The target was an ABM domain-containing protein from Actinomycetes.

Target sequence: MTTISTPATIIIAGRVFLPPEQVRDYLADAQALYPIGEANPGARLISFGLDDEAAGVVTILEHFGSQEAQDRHFSHPDVVAFLTKWSPLMRNEVLKFDASNERNPTEA

Starting minibinder sequence: DLNKMYEAGGKRYSLQFLFFLAYVLEVALKNKGIKDKVEVIEIDGKAHFRFSDGTIMDIDEARDYAMELLNN

Modelled complex:
């Protein structure tokens, strides 16, 4: 029997490191990106989380249903402008993963 | 080293960001019907972007071009 598997989805996850005094400005700017994600049919999760303000750490978690959805998000002019503004001040430790077999965490 | 820094216009950019900008350029061109491979290259210690047709842009030019493609 041929199983029709769902194509792998994409998870982008990790941490961004900024000068501690600029973390809240970064997070405030990032708030403008949430409506962009909501308008993108394949952007399942766009999340910027304060991890450790004193160390300048923000957690990134993004989930896209396809490469095309990721492309739509990261080519949006306001997303590009956000990353261009902050890139000189940040160090990025974020990785991309293919994800499959989504299920309730309590299931094996 | 994705954390290697390149300077342009009084600002510093990581190699990781430059690869992101190359990726954005490729997507923006594809949305215009143009398939291109955009490479990050180094000329005399400064980062540049090379397009398939041989065009070479510095960081400021590539950023401005990306925004032009995305806003039009």
């Amino acid at each position: 029997m041929t199983t029709i598997s769902t194509p792998a989805t994409i998870i982008i996850a990790g941490r961004v490191f900024l000068p501690p005094e600029q973390v809240r400005d970064y997070l405030a700017d990032a708030q403008a990106l949430y409506p962009i994600g909501e308008a993108n049919p394949g952007a399942r999760l766009i999340s910027f989380g304060l991890d450790d303000e004193a160390a300048g750490v923000v957690t990134i978690l993004e989930h896209f249903g396809s490469q095309e959805a990721q492309d739509r998000h990261f080519s949006h002019p306001d997303v590009v402008a956000f990353l261009t503004k902050w890139s000189p001040l940040m160090r990025n430790e974020v990785l991309k993963f293919d994800a499959s077999n989504e299920r309730n965490p309590t299931e094996a | 080293d994705l954390n290697k820094m390149y300077e342009a216009g009084g600002k510093r950019y990581s190699l990781q960001f430059l690869f992101f900008l190359a990726y954005v350029l490729e997507v923006a061109l594809k949305n215009k019907g143009i398939k291109d491979k955009v490479e990050v290259i180094e000329i005399d210690g400064k980062a540049h972007f090379r397009f398939s047709d041989g065009t070479i842009m510095d960081i400021d030019e590539a950023r401005d071009y990306a925004m032009e493609l995305l806003n039009n």

Every structure and outcome described here reflects a computed view of the interface, and none was measured in a laboratory.

## Step 1: The first helix

The starting design served as the template, and with F17W + V27I + N31Q it was expected to be a much weaker binder. Binder F17 had rested against target L83, T84 and S87, whereas the larger tryptophan lost L83. I27 kept the valine's partners and Q31 gained a hydrogen bond to target S75, but the salt bridge from binder K30 to target D71 disappeared. The losses may have outweighed the new bond.

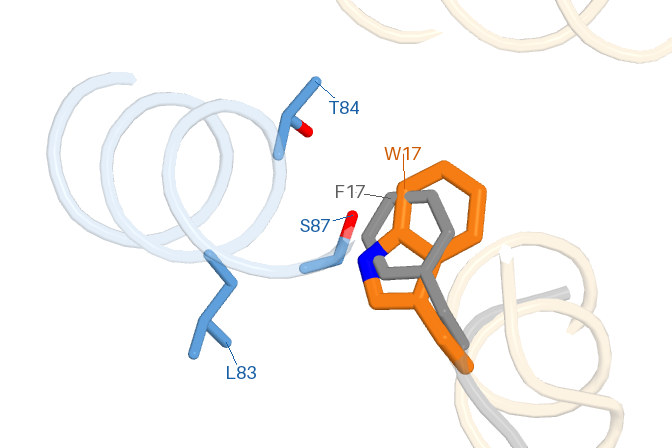
F17W is shown beside target L83, T84 and S87, with the old side chain in gray, the new one in orange and target residues in blue. The close-ups each come from a single predicted structure, whose polar contacts are dashed; only those that persist from model to model count as bonds in the text.

## Step 2: A shorter amide

R12K + Q16N + F49V gave what was expected to be a weaker binder. N16 still met target N92, while K12 was marginal and position 49 lay outside the interface. Binder K11 and Y13 both came away from target P88, a loss that new contacts elsewhere, including hydrogen bonds to the target backbone, apparently did not repay.

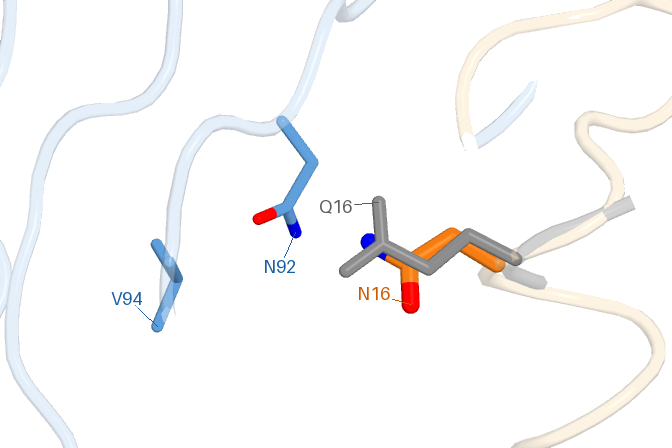
Q16N is shown with target N92 and V94.

## Step 3: Methionine and leucine

With K11M + V27L + N71M, the design was expected to bind about as well as the template, which was retained. Each replacement kept its predecessor's partners on the target: P88 for M11, D71 and S75 for L27, and P77 for M71. These positions seemed to tolerate flexible nonpolar side chains. The salt bridge from binder K30 was lost, suggesting that it was dispensable.

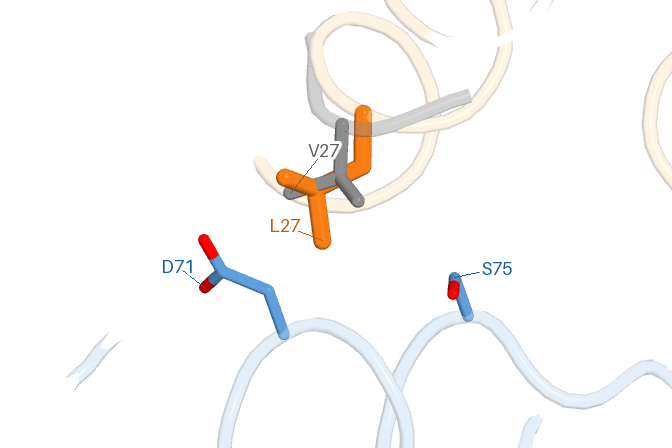
V27L is shown with target D71 and S75.

## Step 4: Proline in a helix

A much weaker binder was expected from F20P + R63K + M67F. In the template, F20 lay against target F74 and L83, R63 against target T84, and M67 against target P77 and V80. The variant could not be placed reliably on the target. Proline removes the aromatic ring and cannot donate a helical backbone hydrogen bond, making it a plausible cause, although its effect was not isolated.

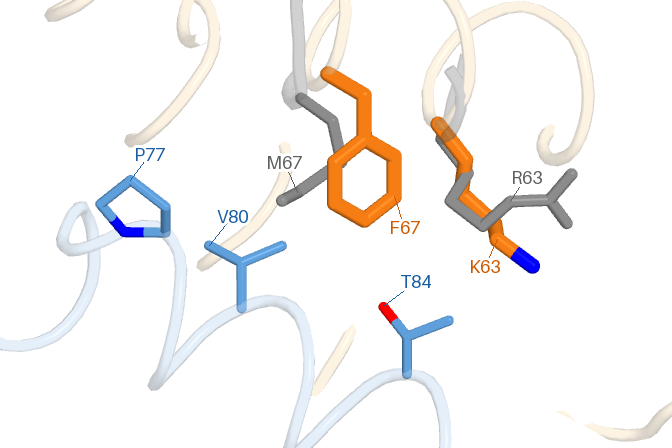
M67F and R63K are shown with target P77, V80 and T84.

## Step 5: Smaller helical side chains

Y23Q + R63H + L70V was expected to weaken binding. Binder Y23 had hydrogen-bonded to target Q70 and D71 while lying against D71 and F74, but glutamine held no lasting contact. H63 added a hydrogen bond to target T84, and V70 kept target S75 while exchanging V80 for P77. Binder K30 also lost its salt bridge. Removing the tyrosine, which supplied both a ring surface and polar bonding, seemed the likeliest cost.

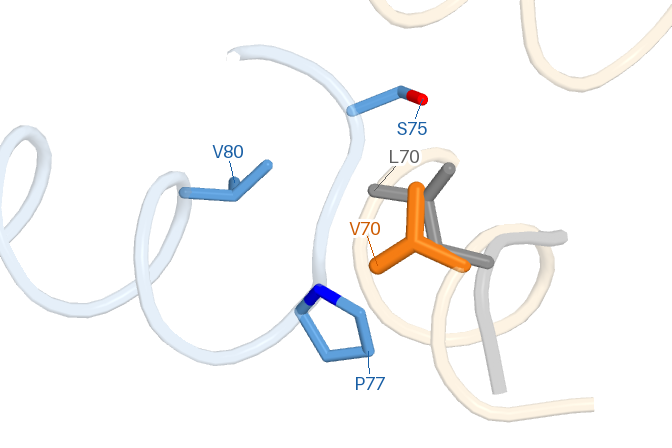
L70V is shown with target S75, P77 and V80.

## Step 6: Changes in charge and size

The variant F17D + K30Q + L70W was expected to be a far weaker binder. No dependable bound arrangement emerged, so only the old contacts offered clues. Aspartate put a charge where F17 had covered target L83, T84 and S87, and glutamine removed the charge that paired with target D71. Tryptophan may also have been too bulky for the leucine's place against target S75 and V80.

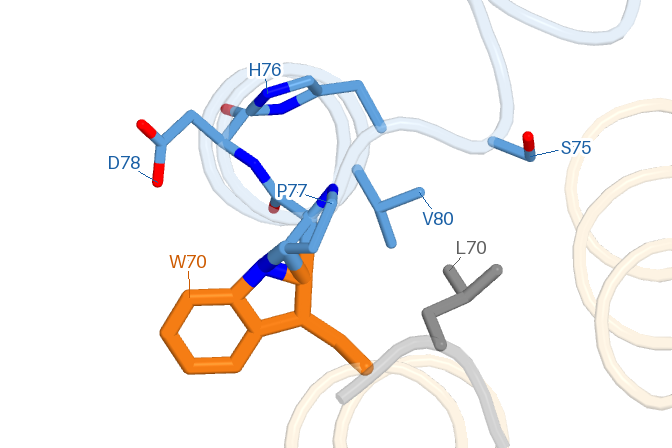
L70W is shown with target S75, H76, P77, D78 and V80.

## Step 7: Lysine in the second helix

K30H + M67K + L70F likewise yielded a design expected to bind much more weakly, and its position on the target was uncertain. Binder M67 and L70 had together covered target S75, P77 and V80. A charged lysine and a rigid ring may have suited this largely nonpolar patch poorly, while histidine was unlikely to reproduce the salt bridge to target D71.

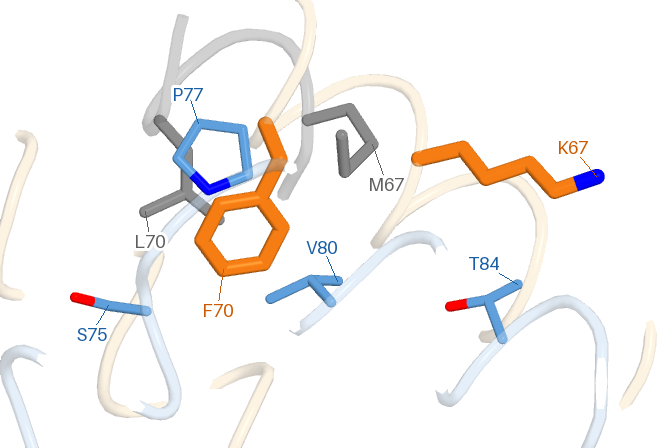
L70F and M67K are shown with target S75, P77, V80 and T84.

## Step 8: Moving an aromatic ring

For S14L + F20L + V24Y, the expectation was a much weaker binder. S14 had only grazed target S87, but F20 had met target F74 and L83, and V24 had sat against target V80. The new complex was too uncertain for its contacts to be read. Shrinking one side chain while enlarging another a helical turn away may have spoiled the match to this hydrophobic surface.

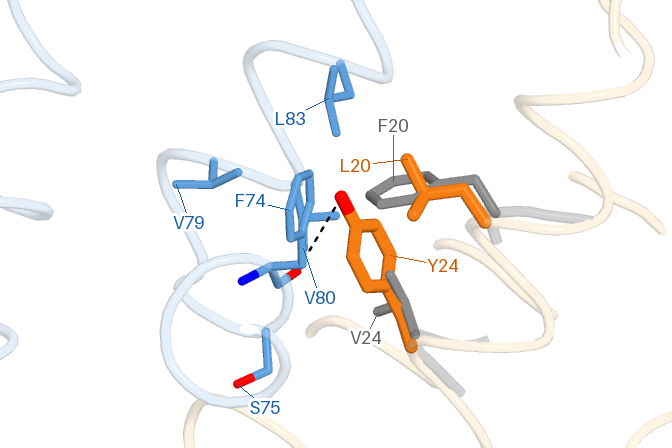
V24Y and F20L are shown with target F74, S75, V79, V80 and L83.

## Step 9: Less polar edges

The design carrying R12Y + Q16I + N71F was expected to be a far weaker binder. Q16 had lain against target N92, which isoleucine scarcely reached and whose amide it could not match in polarity. Y12 remained marginal, and F71 kept the contact with target P77. These modest changes did not explain the size of the decline.

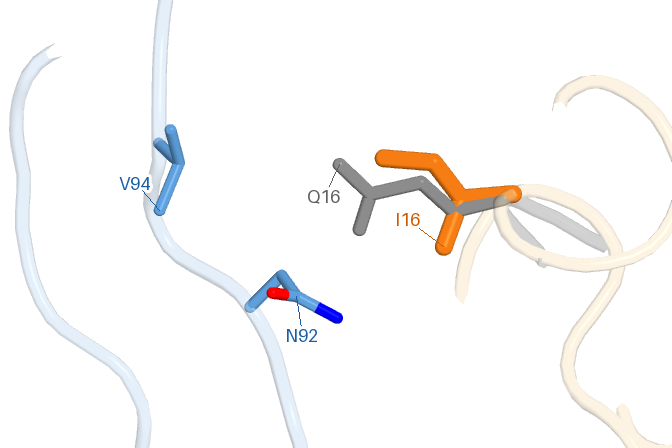
Q16I is shown with target N92 and V94.

## Step 10: Neutral amides

Weaker binding was expected after R12Q + Q16N + K30N. Q12 stayed at the fringe, N16 only brushed target N92, and N30 gave up the salt bridge to target D71. Binder K11 also left target P88, although binder N3 and F20 gained contacts. Both variants containing Q16N had thus fallen behind, perhaps for want of glutamine's reach, but both had also replaced R12.

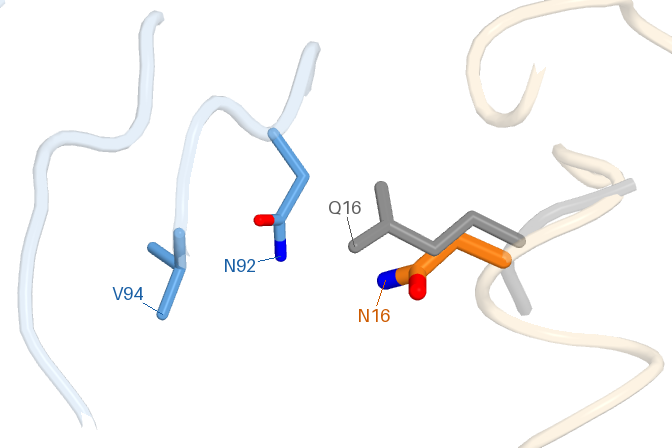
Q16N is shown beside target N92 and V94.

## Step 11: Larger rings

K11W + N31T + L70Y was expected to make a much weaker binder. W11 stayed on target P88, and T31 lost a faint contact with target S75. Y70 lay against target S75, H76 and P77 but missed V80, from which binder M67 also withdrew. The ring may have displaced the second helix from that valine, consistent with the earlier variants bearing aromatics at binder position 70.

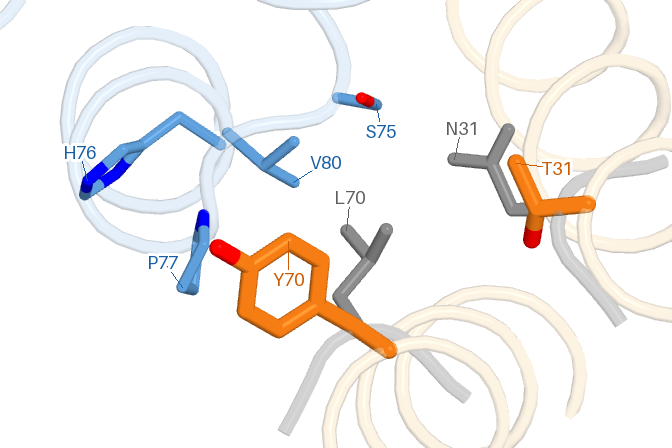
L70Y and N31T are shown with target S75, H76, P77 and V80.

## Step 12: Facing the target strand

With N3L + S14T + Q16A, a far weaker binder was expected. L3 preserved the contact with target R91, but T14 no longer grazed target S87 and A16 fell short of target N92. Together with the other replacements of binder Q16, this suggested a preference for a long polar side chain there, though none tested it alone.

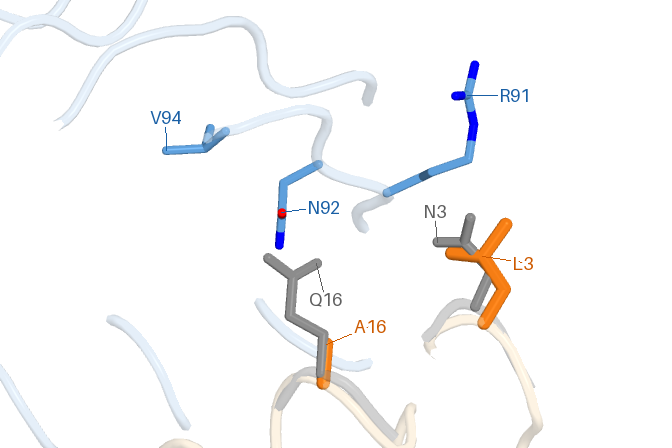
N3L and Q16A are shown with target R91, N92 and V94.

## Step 13: Loop, strand and helix

D36S + H48K + R63I was expected to be a stronger binder and became the template. Binder positions 36 and 48 had no persistent target contact before or after. I63 met target T84 as arginine had, and its compact nonpolar side chain may have better suited the threonine's methyl group. Binder F17 meanwhile lost target L83. The contacts alone did not explain the gain, and the remote replacements could have contributed.

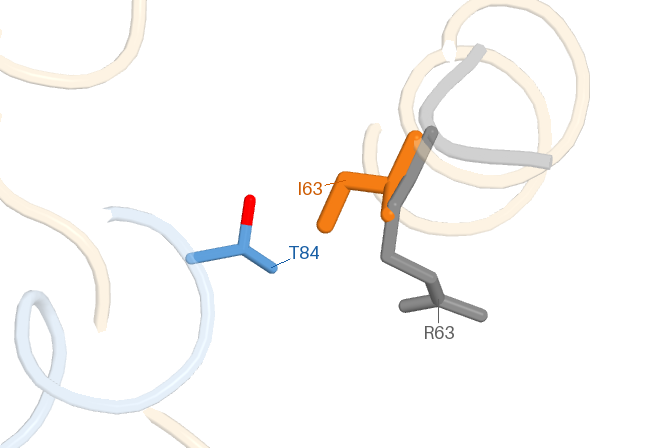
R63I is shown with target T84.

## Step 14: Positions outside the contact area

Adding M5R + M57L + D60L gave a design expected to be a stronger binder still, and all three replacements passed into the template. M5 had made no regular contact, whereas R5 hydrogen-bonded to the backbone of target S87 and M90. Arginine carries hydrogen-bond donors at the end of a long chain, well suited to reaching exposed carbonyls. This was the most visible explanation, although L57 and L60, both away from the target, might have influenced the binder's fold.

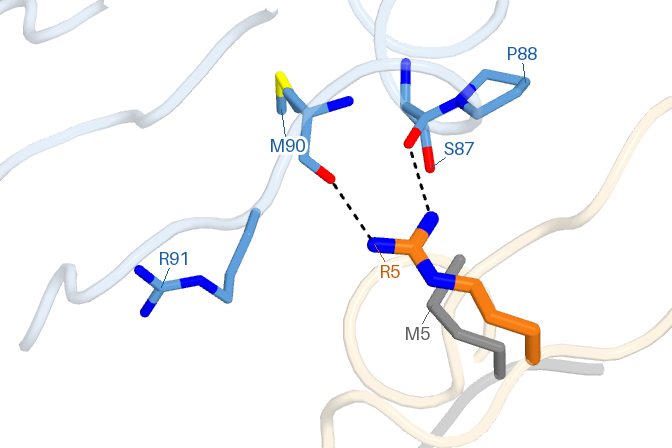
M5R is shown with target S87, P88, M90 and R91.

## Step 15: Serine and glutamate

Against the updated template, R12K + Y23S + L70E was expected to be a much weaker binder. K12 remained peripheral, but S23 kept none of the tyrosine's contacts with target Q70, D71 and F74. E70 retained target S75 and P77 while losing V80, an unpromising partner for a carboxylate. Both binder helices therefore gave up nonpolar contact, which probably contributed to the decline.

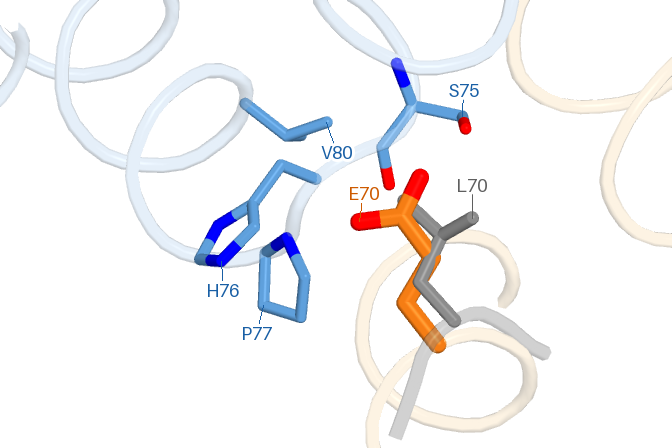
L70E is shown with target S75, H76, P77 and V80.

## Step 16: Exchanging tyrosines

Y13W + Y23V + N71H produced a design expected to bind more weakly than the template. W13 kept target P88 and added T84, and H71 settled against target P77, which the asparagine by then only skimmed. However, V23 retained just a trace of contact with target D71, and binder N3 left target R91. The added packing apparently could not substitute for the ring and hydrogen bonds of Y23.

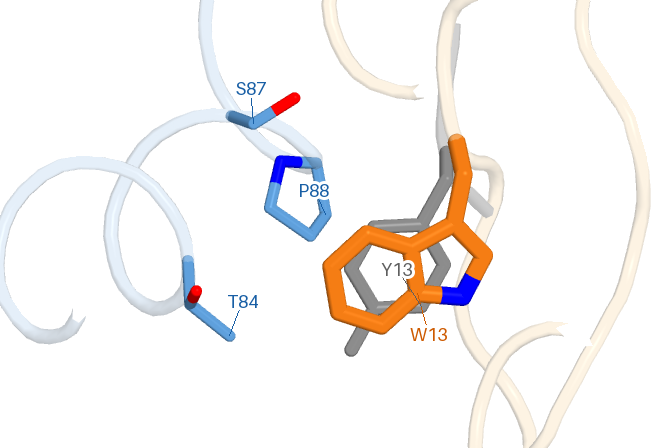
Y13W is shown with target T84, S87 and P88.

## Step 17: The central aromatics

A far weaker binder was expected from F20E + Y23I + N71G. E20 lost target F74 and hardly reached L83, I23 only brushed target D71, and G71 made no lasting contact. Binder N3 and S14 gained hydrogen bonds to target N92 and S87, respectively. Stripping the binder's rings from target F74 and bringing a charge near that hydrophobic patch probably mattered more.

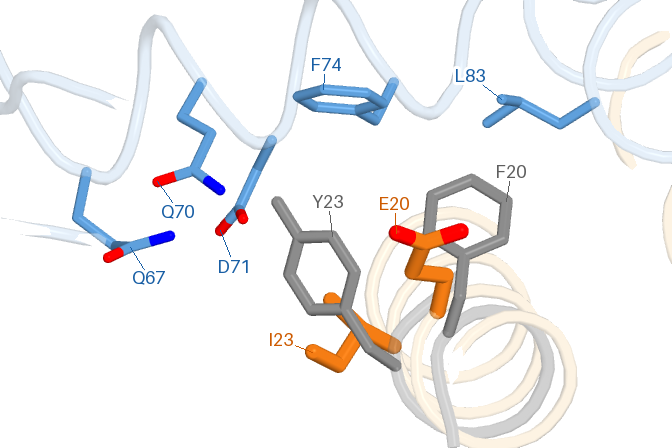
Y23I and F20E are shown with target Q67, Q70, D71, F74 and L83.

## Step 18: Aliphatic replacements

The combination K11L + R12I + F20L was expected to be a weaker binder. The replaced positions kept their partners, with L20 still against target F74 and L83. Elsewhere, binder R5 lost its hydrogen bonds to the target backbone and binder N3 left target R91, although K30 regained its salt bridge to target D71. The cost may have been indirect, arising from a shift of the binder's N-terminal strands.

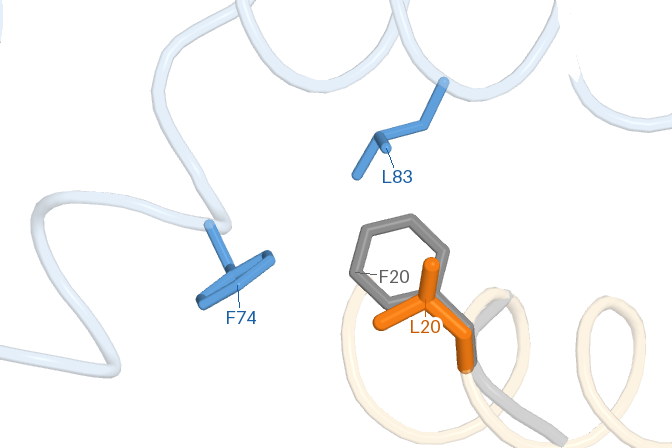
F20L is shown with target F74 and L83.

## Step 19: Small changes in shape

S14A + V24I + L70I was also expected to bind more weakly, leaving the template unchanged. A14 lost a glancing contact with target S87, I24 met target F74 instead of V80, and I70 kept all the leucine's partners. The extra carbon at binder position 24 may have disturbed a close fit, in keeping with the earlier tyrosine variant, but the contacts did not settle the cause.

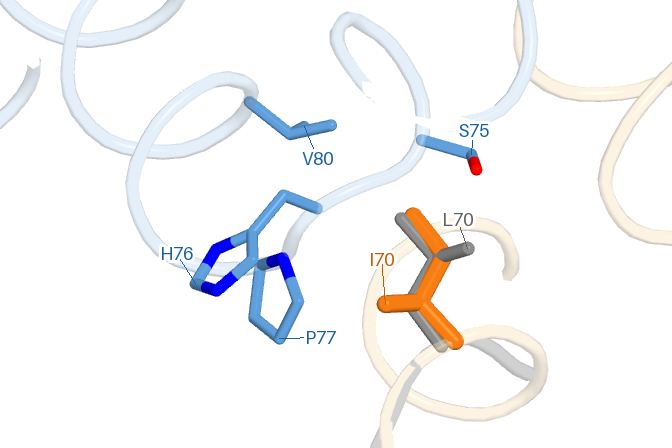
L70I is shown with target S75, H76, P77 and V80.

## The resulting design

The best design was the template formed in step 14, carrying M5R + D36S + H48K + M57L + D60L + R63I. It was expected to be a much stronger binder than the starting design, and its interface was modelled with confidence.

Final sequence: DLNKRYEAGGKRYSLQFLFFLAYVLEVALKNKGIKSKVEVIEIDGKAKFRFSDGTILDILEAIDYAMELLNN

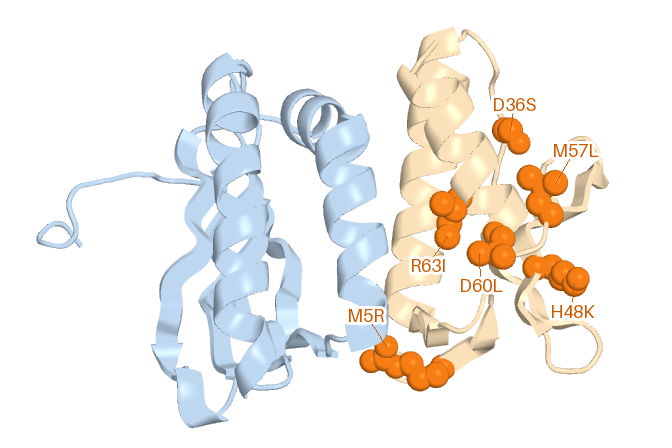
The whole final complex is shown with the target in pale blue, the binder in pale orange and the side chains that differ from the start as orange spheres.

The predictions favored an aromatic face on the binder's first helix: F17 against target T84 and S87, F20 against target F74 and L83, and Y23 against target F74 with hydrogen bonds to Q70 and D71. Around these they favored nonaromatic, nonpolar side chains, with V24 on target V80, V27 on target D71 and S75, I63 on target T84, and M67 and L70 over target P77 and V80. At the edge, long polar side chains appeared to suit the site, R5 bonding to the backbone of target S87 and M90 and Q16 to target N92, while binder K11 and Y13 covered target P88.

Because replacements always came in groups, the cautions for individual binder positions remained inferences. The predictions disfavored designs that removed the ring at 20 or 23, shortened Q16, enlarged V24, placed an aromatic at 67 or 70, or introduced charge at 17, 20, 67 or 70. They favored keeping the closely fitted hydrophobic center while adding hydrogen bonds to the target backbone at its rim.